# Side-chain swaps in a minibinder against a DUF6933 protein

The target was a DUF6933 domain-containing protein from Flavobacteriaceae.

Target sequence: MAIIYCTQKFETVVGKSRIVKSDKCSPLGNWNANVFTVSRKNCVILMNDVSYYSVLLIDFKKIDLMNFHEVFAERFFKQLENDEISFPSKFTDKITKELQPIFLTTNNNRKVLGAIQDATLDMKRYITEDYSDNIDDIDVDELNSNINEKILSVLGKKKRGYGYPNDAIQDLLNKFCA

Starting binder sequence: QPMTYREFRRELKQEILRLLEDGGDEEDALRVIARLFRRFLRSRGDDEESREEYRRALNYRRRVLRQFRRLREERQ

The predicted pose of the binder on its target:
Amino acid sequence: MAIIYCTQKFETVVGKSRIVKSDKCSPLGNWNANVFTVSRKNCVILMNDVSYYSVLLIDFKKIDLMNFHEVFAERFFKQLENDEISFPSKFTDKITKELQPIFLTTNNNRKVLGAIQDATLDMKRYITEDYSDNIDDIDVDELNSNINEKILSVLGKKKRGYGYPNDAIQDLLNKFCA
Amino acid sequence: QPMTYREFRRELKQEILRLLEDGGDEEDALRVIARLFRRFLRSRGDDEESREEYRRALNYRRRVLRQFRRLREERQ
Repeated sequence: MAIIYCTQKFETVVGKSRIVKSDKCSPLGNWNANVFTVSRKNCVILMNDVSYYSVLLIDFKKIDLMNFHEVFAERFFKQLENDEISFPSKFTDKITKELQPIFLTTNNNRKVLGAIQDATLDMKRYITEDYSDNIDDIDVDELNSNINEKILSVLGKKKRGYGYPNDAIQDLLNKFCA
Repeated sequence: QPMTYREFRRELKQEILRLLEDGGDEEDALRVIARLFRRFLRSRGDDEESREEYRRALNYRRRVLRQFRRLREERQ
């Protein structure tokens, strides 16, 4: 299951009837999701808490919430392809099943909340800089790749003081598919 | 060989990461940015797609330099 902690803003979009309690953890890591607006339309960012890999859902509508598993999985796999992240194709169904969502209330972890807020601010800045806040001009693949190429000290390993989300999600998938 | 916008982003990030790990300074980062950006520009045509990629590359290099400065400050 994809364990999705909702920010307060995204919890309002999801609705309290869809919010559950769970202590489960995913071997693909858990997610934090936030919402922001562009051209009066909702955009959702989901960030993985192990890899800091992000999946962006542009123009998120009620129908997308009702079909969230399909929408999220399609966007996730498309973004992996765009970022040249690979895994053995026989694991596609196993990964898809692991992306079945449950929505939780806001995460208590201040570091994780800070990370999703920083990613949201970066995403908004990139949309202004590259697309003039025009949602119809957004190249979602390119925008999503820009966030996933960000250099992060939190992803540093013993040998390297830094990393970025693309490498970290590749490592996570290699372990999951091992 | 022409350098695509994606290749420009990848190579720039790799070089900046190397500089951060090796303790490179801002002058080193500016030199890397200038070298890669010139290589990218030489592969650009005059069509609308090339002009858009130029604008994107200008914004991207500014983001990377800003990130380099912030990460260096965090280590000091």

All structures and binding changes described here were predicted by computation, not observed in experiments.

## Design 1: Arg56→Lys/Tyr60→Ala/Gln67→Gly

The predicted interaction with the target suffered greatly under these helix 3 swaps. Binder Arg56 had reached target Asp130, Tyr131 and Glu142, while binder Tyr60 and Gln67 had hydrogen-bonded to target Glu149 and the Ile151 backbone, respectively. No replacement held a lasting contact, but their separate costs were unknown. The starting binder remained the incumbent, the best design so far and the basis for the next.

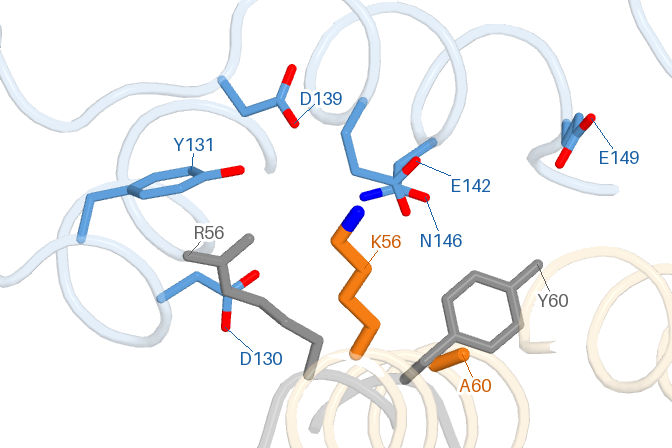
Arg56→Lys/Tyr60→Ala near target Asp130, Glu142 and Glu149, with old side chains gray, new ones orange and target residues blue. Each close-up shows one of several predicted models, with close polar atoms joined by dashes; only those that persist from model to model count as bonds in the text.

## Design 2: Leu20→Lys

Set against the incumbent, Leu20→Lys was far inferior in modelled binding. This helix 1 leucine had rested against target Ile151 and Tyr162. Lysine kept the Tyr162 contact and formed a salt bridge with target Asp167, but left Ile151, and the binder shifted. A charged tip probably suited this nonpolar patch poorly.

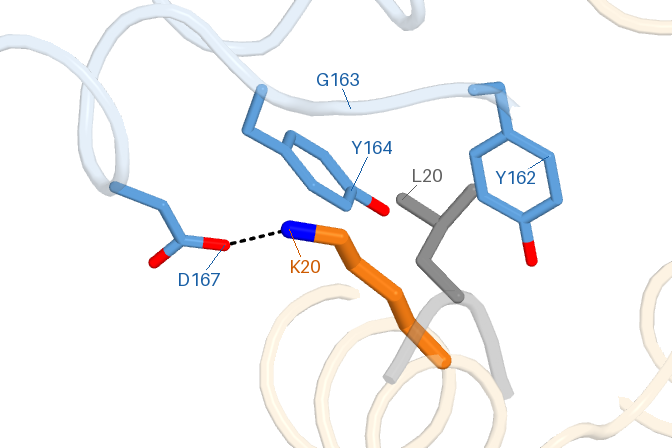
Leu20→Lys near target Tyr162 and Asp167, with the old binder overlaid on the new pose.

## Design 3: Arg10→Asp/Gln67→Met

With Arg10→Asp/Gln67→Met, the binder was predicted to rank far below the incumbent. Reversing the charge at position 10 in helix 1 removed a salt bridge to target Glu84. Methionine lay against target Lys150 and Ile151 but lacked glutamine's amide for bonding to the backbone. Either loss could have mattered.

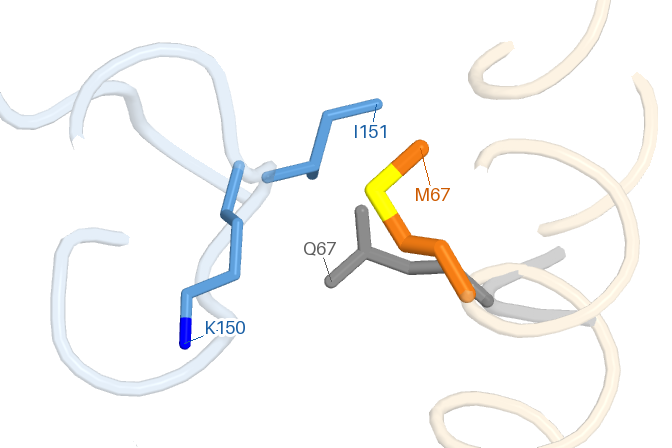
Gln67→Met beside target Lys150 and Ile151.

## Design 4: Arg63→His

Computed binding strength grew with Arg63→His, and this design became the incumbent. The helix 3 arginine had formed salt bridges with target Glu129 and Asp130. Histidine traded these for a hydrogen bond to Asp130 and stayed against target Tyr126. Binder Arg9 gained bonds to target Glu142 and Asn146, while binder Arg56 lost its bridge to Glu142. The compact ring may have let neighboring side chains settle more favorably.

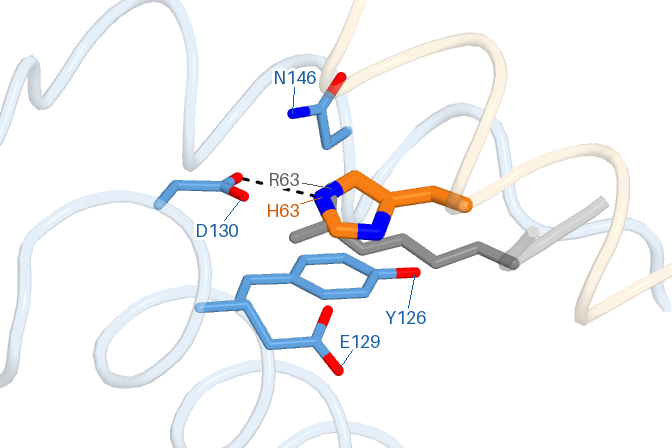
Arg63→His among target Tyr126, Glu129, Asp130 and Asn146.

## Design 5: Arg6→Ser/Lys13→Gly

The modelled interaction suffered badly with Arg6→Ser/Lys13→Gly, both in helix 1. Serine replaced a salt bridge to target Glu84 with a hydrogen bond. Glycine retained a backbone hydrogen bond to target Tyr164 but had no side chain to lay against that ring or Glu149. It may also have loosened the helix, though neither swap was tested alone.

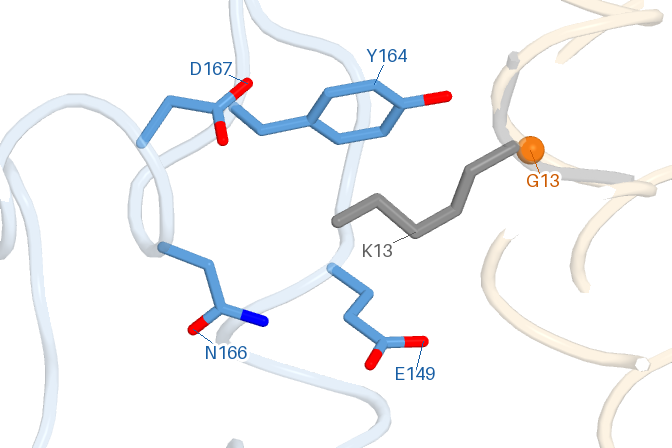
Lys13→Gly near target Glu149 and Tyr164.

## Design 6: Tyr5→Lys

Compared with the incumbent, Tyr5→Lys showed inferior predicted binding. The loop tyrosine had touched and hydrogen-bonded to target Glu142, whereas lysine found no stable partner despite its complementary charge. Binder Arg9 and Arg10 also lost bridges to target Glu142 and Glu84, so the cost may have reflected a wider disturbance.

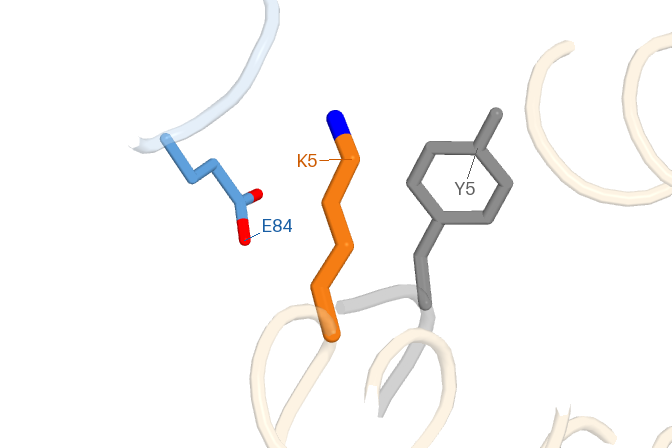
Tyr5→Lys and target Glu84, with the old binder overlaid on the new pose.

## Design 7: Arg62→Tyr

Arg62→Tyr put the binder far below the incumbent in expected affinity. From helix 3, arginine had paired with both Glu129 and Asp130 on the target. Neutral tyrosine only grazed Glu129. Because this swap came alone, it gave good grounds to infer that the acidic pair favored a positive charge here.

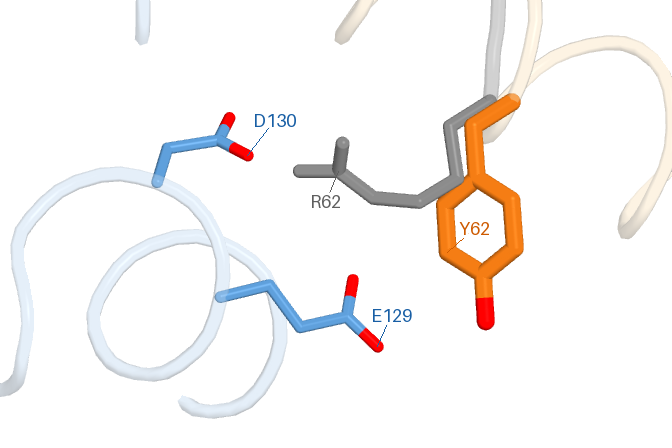
Arg62→Tyr opposite target Glu129 and Asp130.

## Design 8: Asn59→Arg

Predicted binding strength persisted at about the same level with Asn59→Arg, and the incumbent stayed. The new helix 3 arginine kept contact with target Asp130 and added a salt bridge to Glu142. Binder Tyr5 and Arg9, however, lost their hold on that glutamate, suggesting an exchange of partners with little net gain.

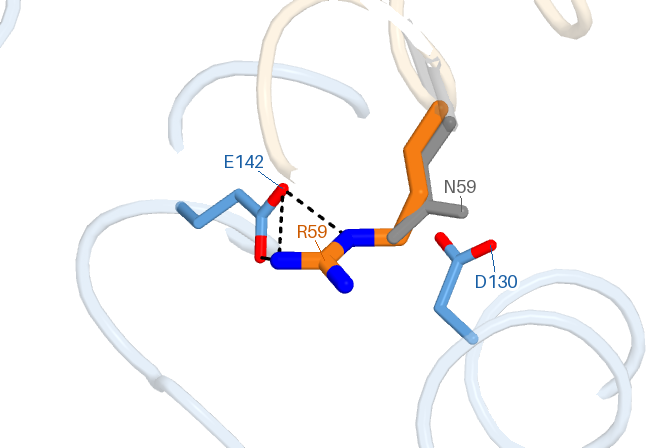
Asn59→Arg near target Asp130 and Glu142.

## Design 9: Arg56→Lys/Val64→Gln

Versus the incumbent, Arg56→Lys/Val64→Gln was predicted to bind tighter, and both helix 3 swaps were carried forward. Lysine preserved arginine's salt bridge to target Asp139 and contact with Glu142. Valine had lacked a consistent partner, but glutamine hydrogen-bonded to the backbone of target Glu149, as binder Gln67 now did too. These bonds plausibly helped, although neither swap was isolated.

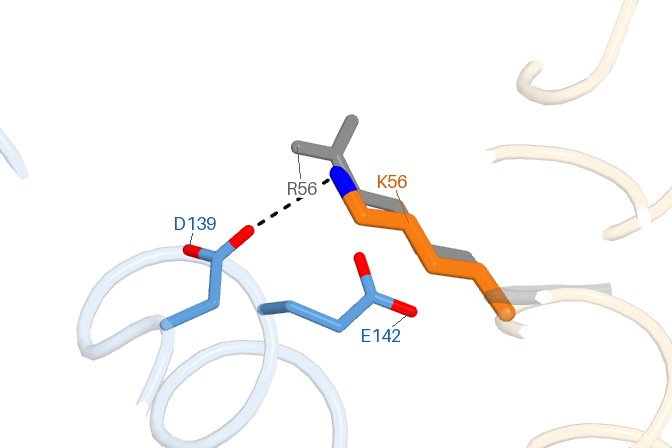
Arg56→Lys beside target Asp139 and Glu142.

## Design 10: Ile16→Phe/Leu17→Trp/Gln67→Leu

The computed interaction suffered heavily under these swaps. In helix 1, phenylalanine lost isoleucine's faint touch on target Ile151, while tryptophan spread beyond target Tyr162 and Tyr164 to Arg160 and Gly163. Binder Leu67 could not reproduce glutamine's hydrogen bonds to the target backbone at Glu149 and Ile151. Broader contact apparently failed to offset the losses.

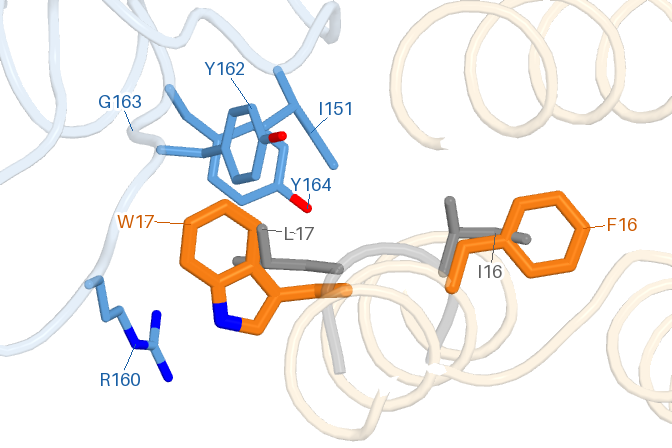
Ile16→Phe/Leu17→Trp near target Ile151, Arg160, Tyr162 and Tyr164.

## Design 11: Arg6→Asn/Arg61→Ala

With Arg6→Asn/Arg61→Ala, the binder ranked alongside the incumbent in predicted binding, and neither swap was kept. Asparagine stayed against target Glu84, with a hydrogen bond replacing the salt bridge. Position 61 in helix 3 had no steady target partner before or after. Both charges therefore seemed dispensable.

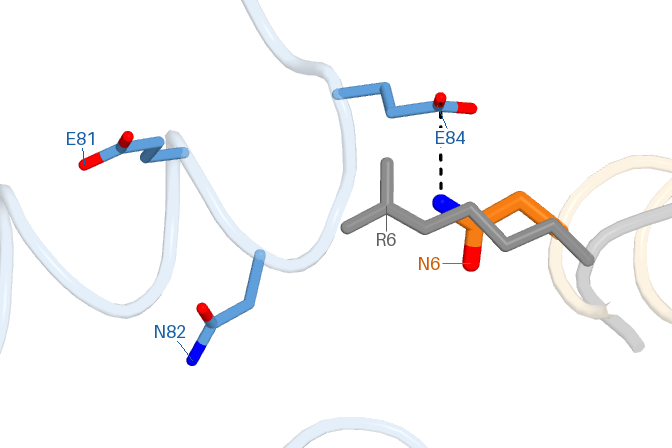
Arg6→Asn near target Glu81, Asn82 and Glu84.

## Design 12: Arg9→His/Glu52→Gln/Arg75→Met

Modelled binding strength shrank sharply for this design. In helix 1, binder Arg9 had linked target Glu142, Asn146 and Glu149, but histidine reached only Glu149. In helix 3, binder Arg75 had hydrogen-bonded to target Tyr162 and the Arg160 backbone, but methionine merely brushed Tyr162. Glu52→Gln removed a like-charge pairing with target Asp139, yet any benefit was presumably outweighed.

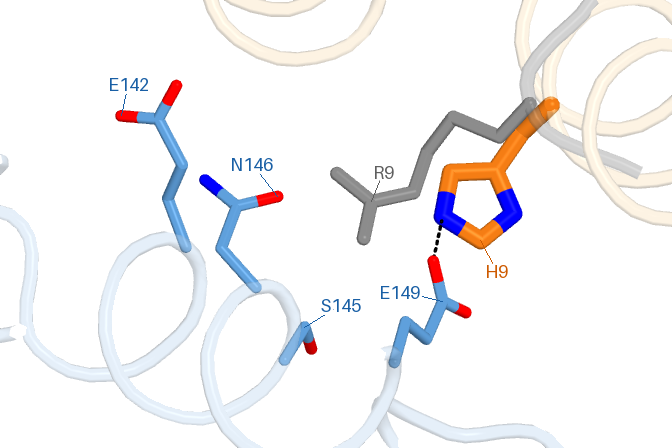
Arg9→His among target Glu142, Ser145, Asn146 and Glu149.

## Design 13: Lys13→Glu/Tyr60→Ile

Against the incumbent, Lys13→Glu/Tyr60→Ile was computed to bind more weakly. Both positions faced target Glu149. Glutamate put a negative charge where lysine had made a salt bridge, and isoleucine kept contact but lost tyrosine's hydrogen bond. Repulsion was a likely contributor, though the paired swaps left this unproven.

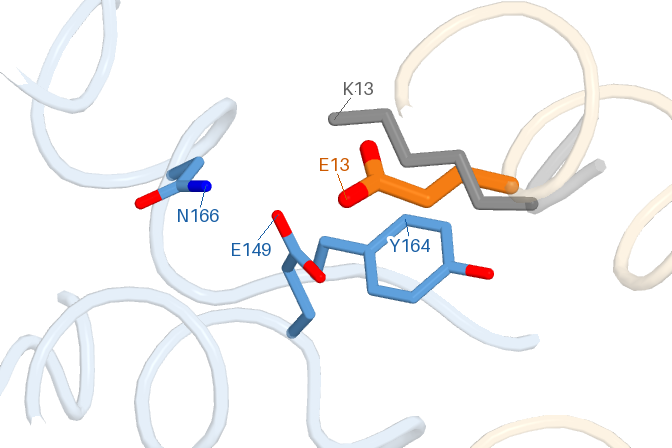
Lys13→Glu near target Glu149, Tyr164 and Asn166.

## Design 14: Arg6→Thr/Gln67→Tyr/Leu71→Trp

The predicted interaction suffered severely with these swaps. Threonine scarcely reached target Glu84. Tyrosine exchanged glutamine's hydrogen bonds for others to target Tyr126 and the Asn146 backbone. Tryptophan, in helix 3, kept leucine's contacts with target Ile151 and Tyr162 and added Ser153 and Gly161. The contacts alone did not explain so large a drop.

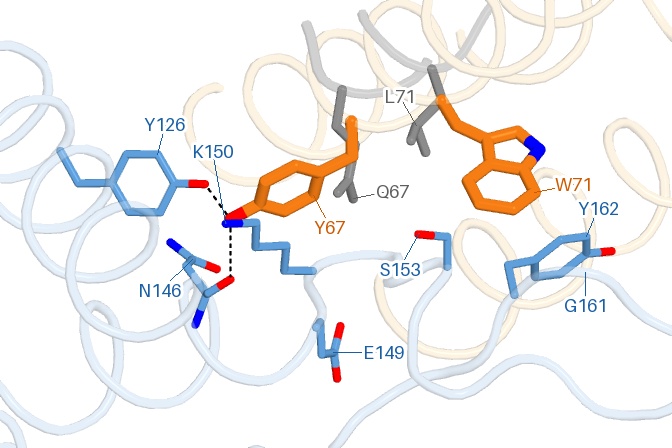
Gln67→Tyr/Leu71→Trp near target Tyr126, Asn146, Ser153 and Tyr162.

## Design 15: Leu20→Ile

Set beside the incumbent, Leu20→Ile was about equal in modelled binding and was not adopted. Isoleucine kept contact with target Tyr162 but left Ile151, which binder Leu17 now touched. Unlike lysine earlier, it preserved the patch's nonpolar character, perhaps explaining the tolerance.

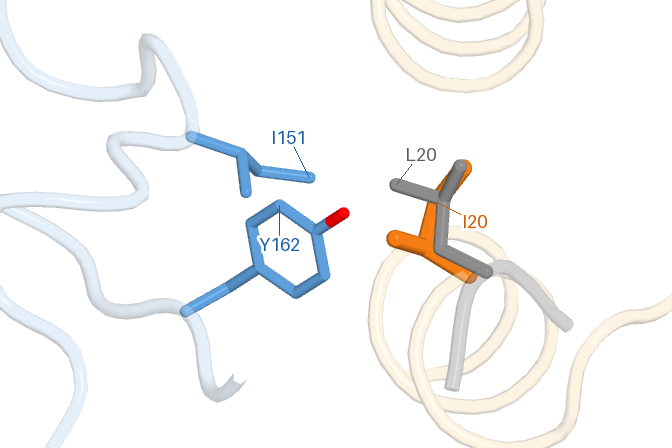
Leu20→Ile beside target Ile151 and Tyr162.

## Design 16: Lys13→Arg/Ile16→Val/Tyr60→Ala

With these swaps, the binder was predicted to rank above the incumbent and replaced it. Arginine kept lysine's interactions with target Glu149 and Tyr164 and also nestled against the glutamate. Valine remained marginal to the interface, and alanine gave up tyrosine's hydrogen bond to Glu149. Target Glu142 gained binder Asn59 as a partner while losing Tyr5 and Arg9. The arginine's fit may have helped, but no single swap could be credited.

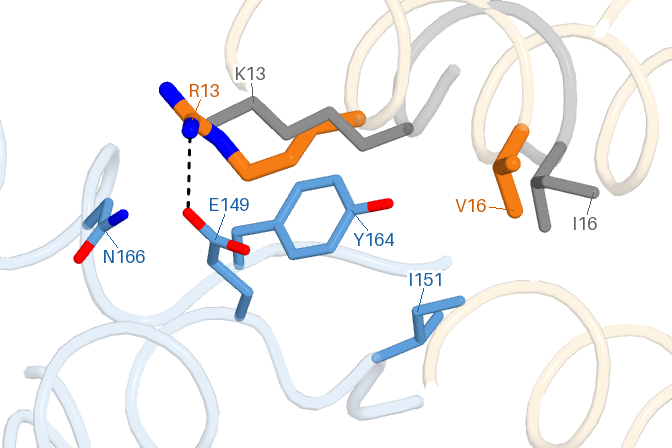
Lys13→Arg/Ile16→Val near target Glu149, Ile151 and Tyr164.

## Lys13→Arg/Ile16→Val/Arg56→Lys/Tyr60→Ala/Arg63→His/Val64→Gln

Design 16, which inherited the swaps of designs 4 and 9, was the best overall. Its predicted binding was far better than the starting binder's, and its interface was modelled with confidence.

Final binder sequence: QPMTYREFRRELRQEVLRLLEDGGDEEDALRVIARLFRRFLRSRGDDEESREEYRKALNARRHQLRQFRRLREERQ

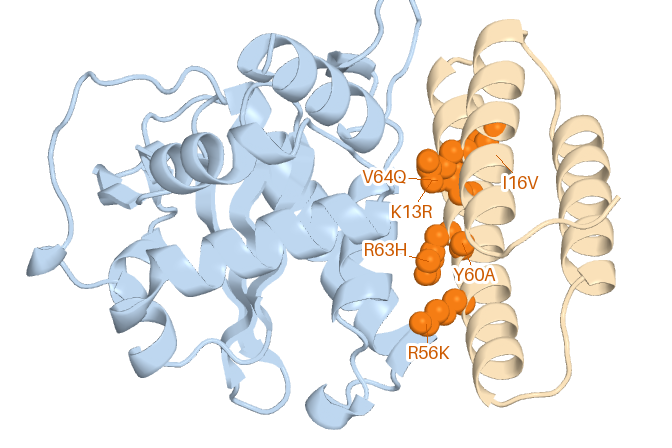
The final complex, with the target pale blue, the binder pale orange and side chains that differ from the start as orange spheres.

## What the target wanted from a binder

The predictions favored positive side chains facing the target's acids: binder Arg62 at Glu129 and Asp130, Arg9 and Arg13 at Glu149, Arg10 at Glu84, and Lys56 at Asp139. The evidence was cleanest for Arg62, since the others changed only in combinations. More charge was not always better, as histidine surpassed arginine at binder position 63, arginine added nothing at 59, and lysine fell short of tyrosine at 5.

Around target Ile151, Tyr162 and Tyr164, the favored designs kept moderately sized nonpolar residues at binder positions 17, 20 and 71, with Arg75 hydrogen-bonding alongside. Glutamines at binder positions 64 and 67 supplied amides for the target backbone. Every design replacing Gln67 fared far worse, although each carried other swaps. Its companions in design 1 both reappeared in improved designs, further suggesting that this glutamine mattered.

The predictions argued against a charge at binder position 20 and, less directly, against acids at 10 or 13, glycine at 13, and bulky aromatics at 16, 17, 67 or 71.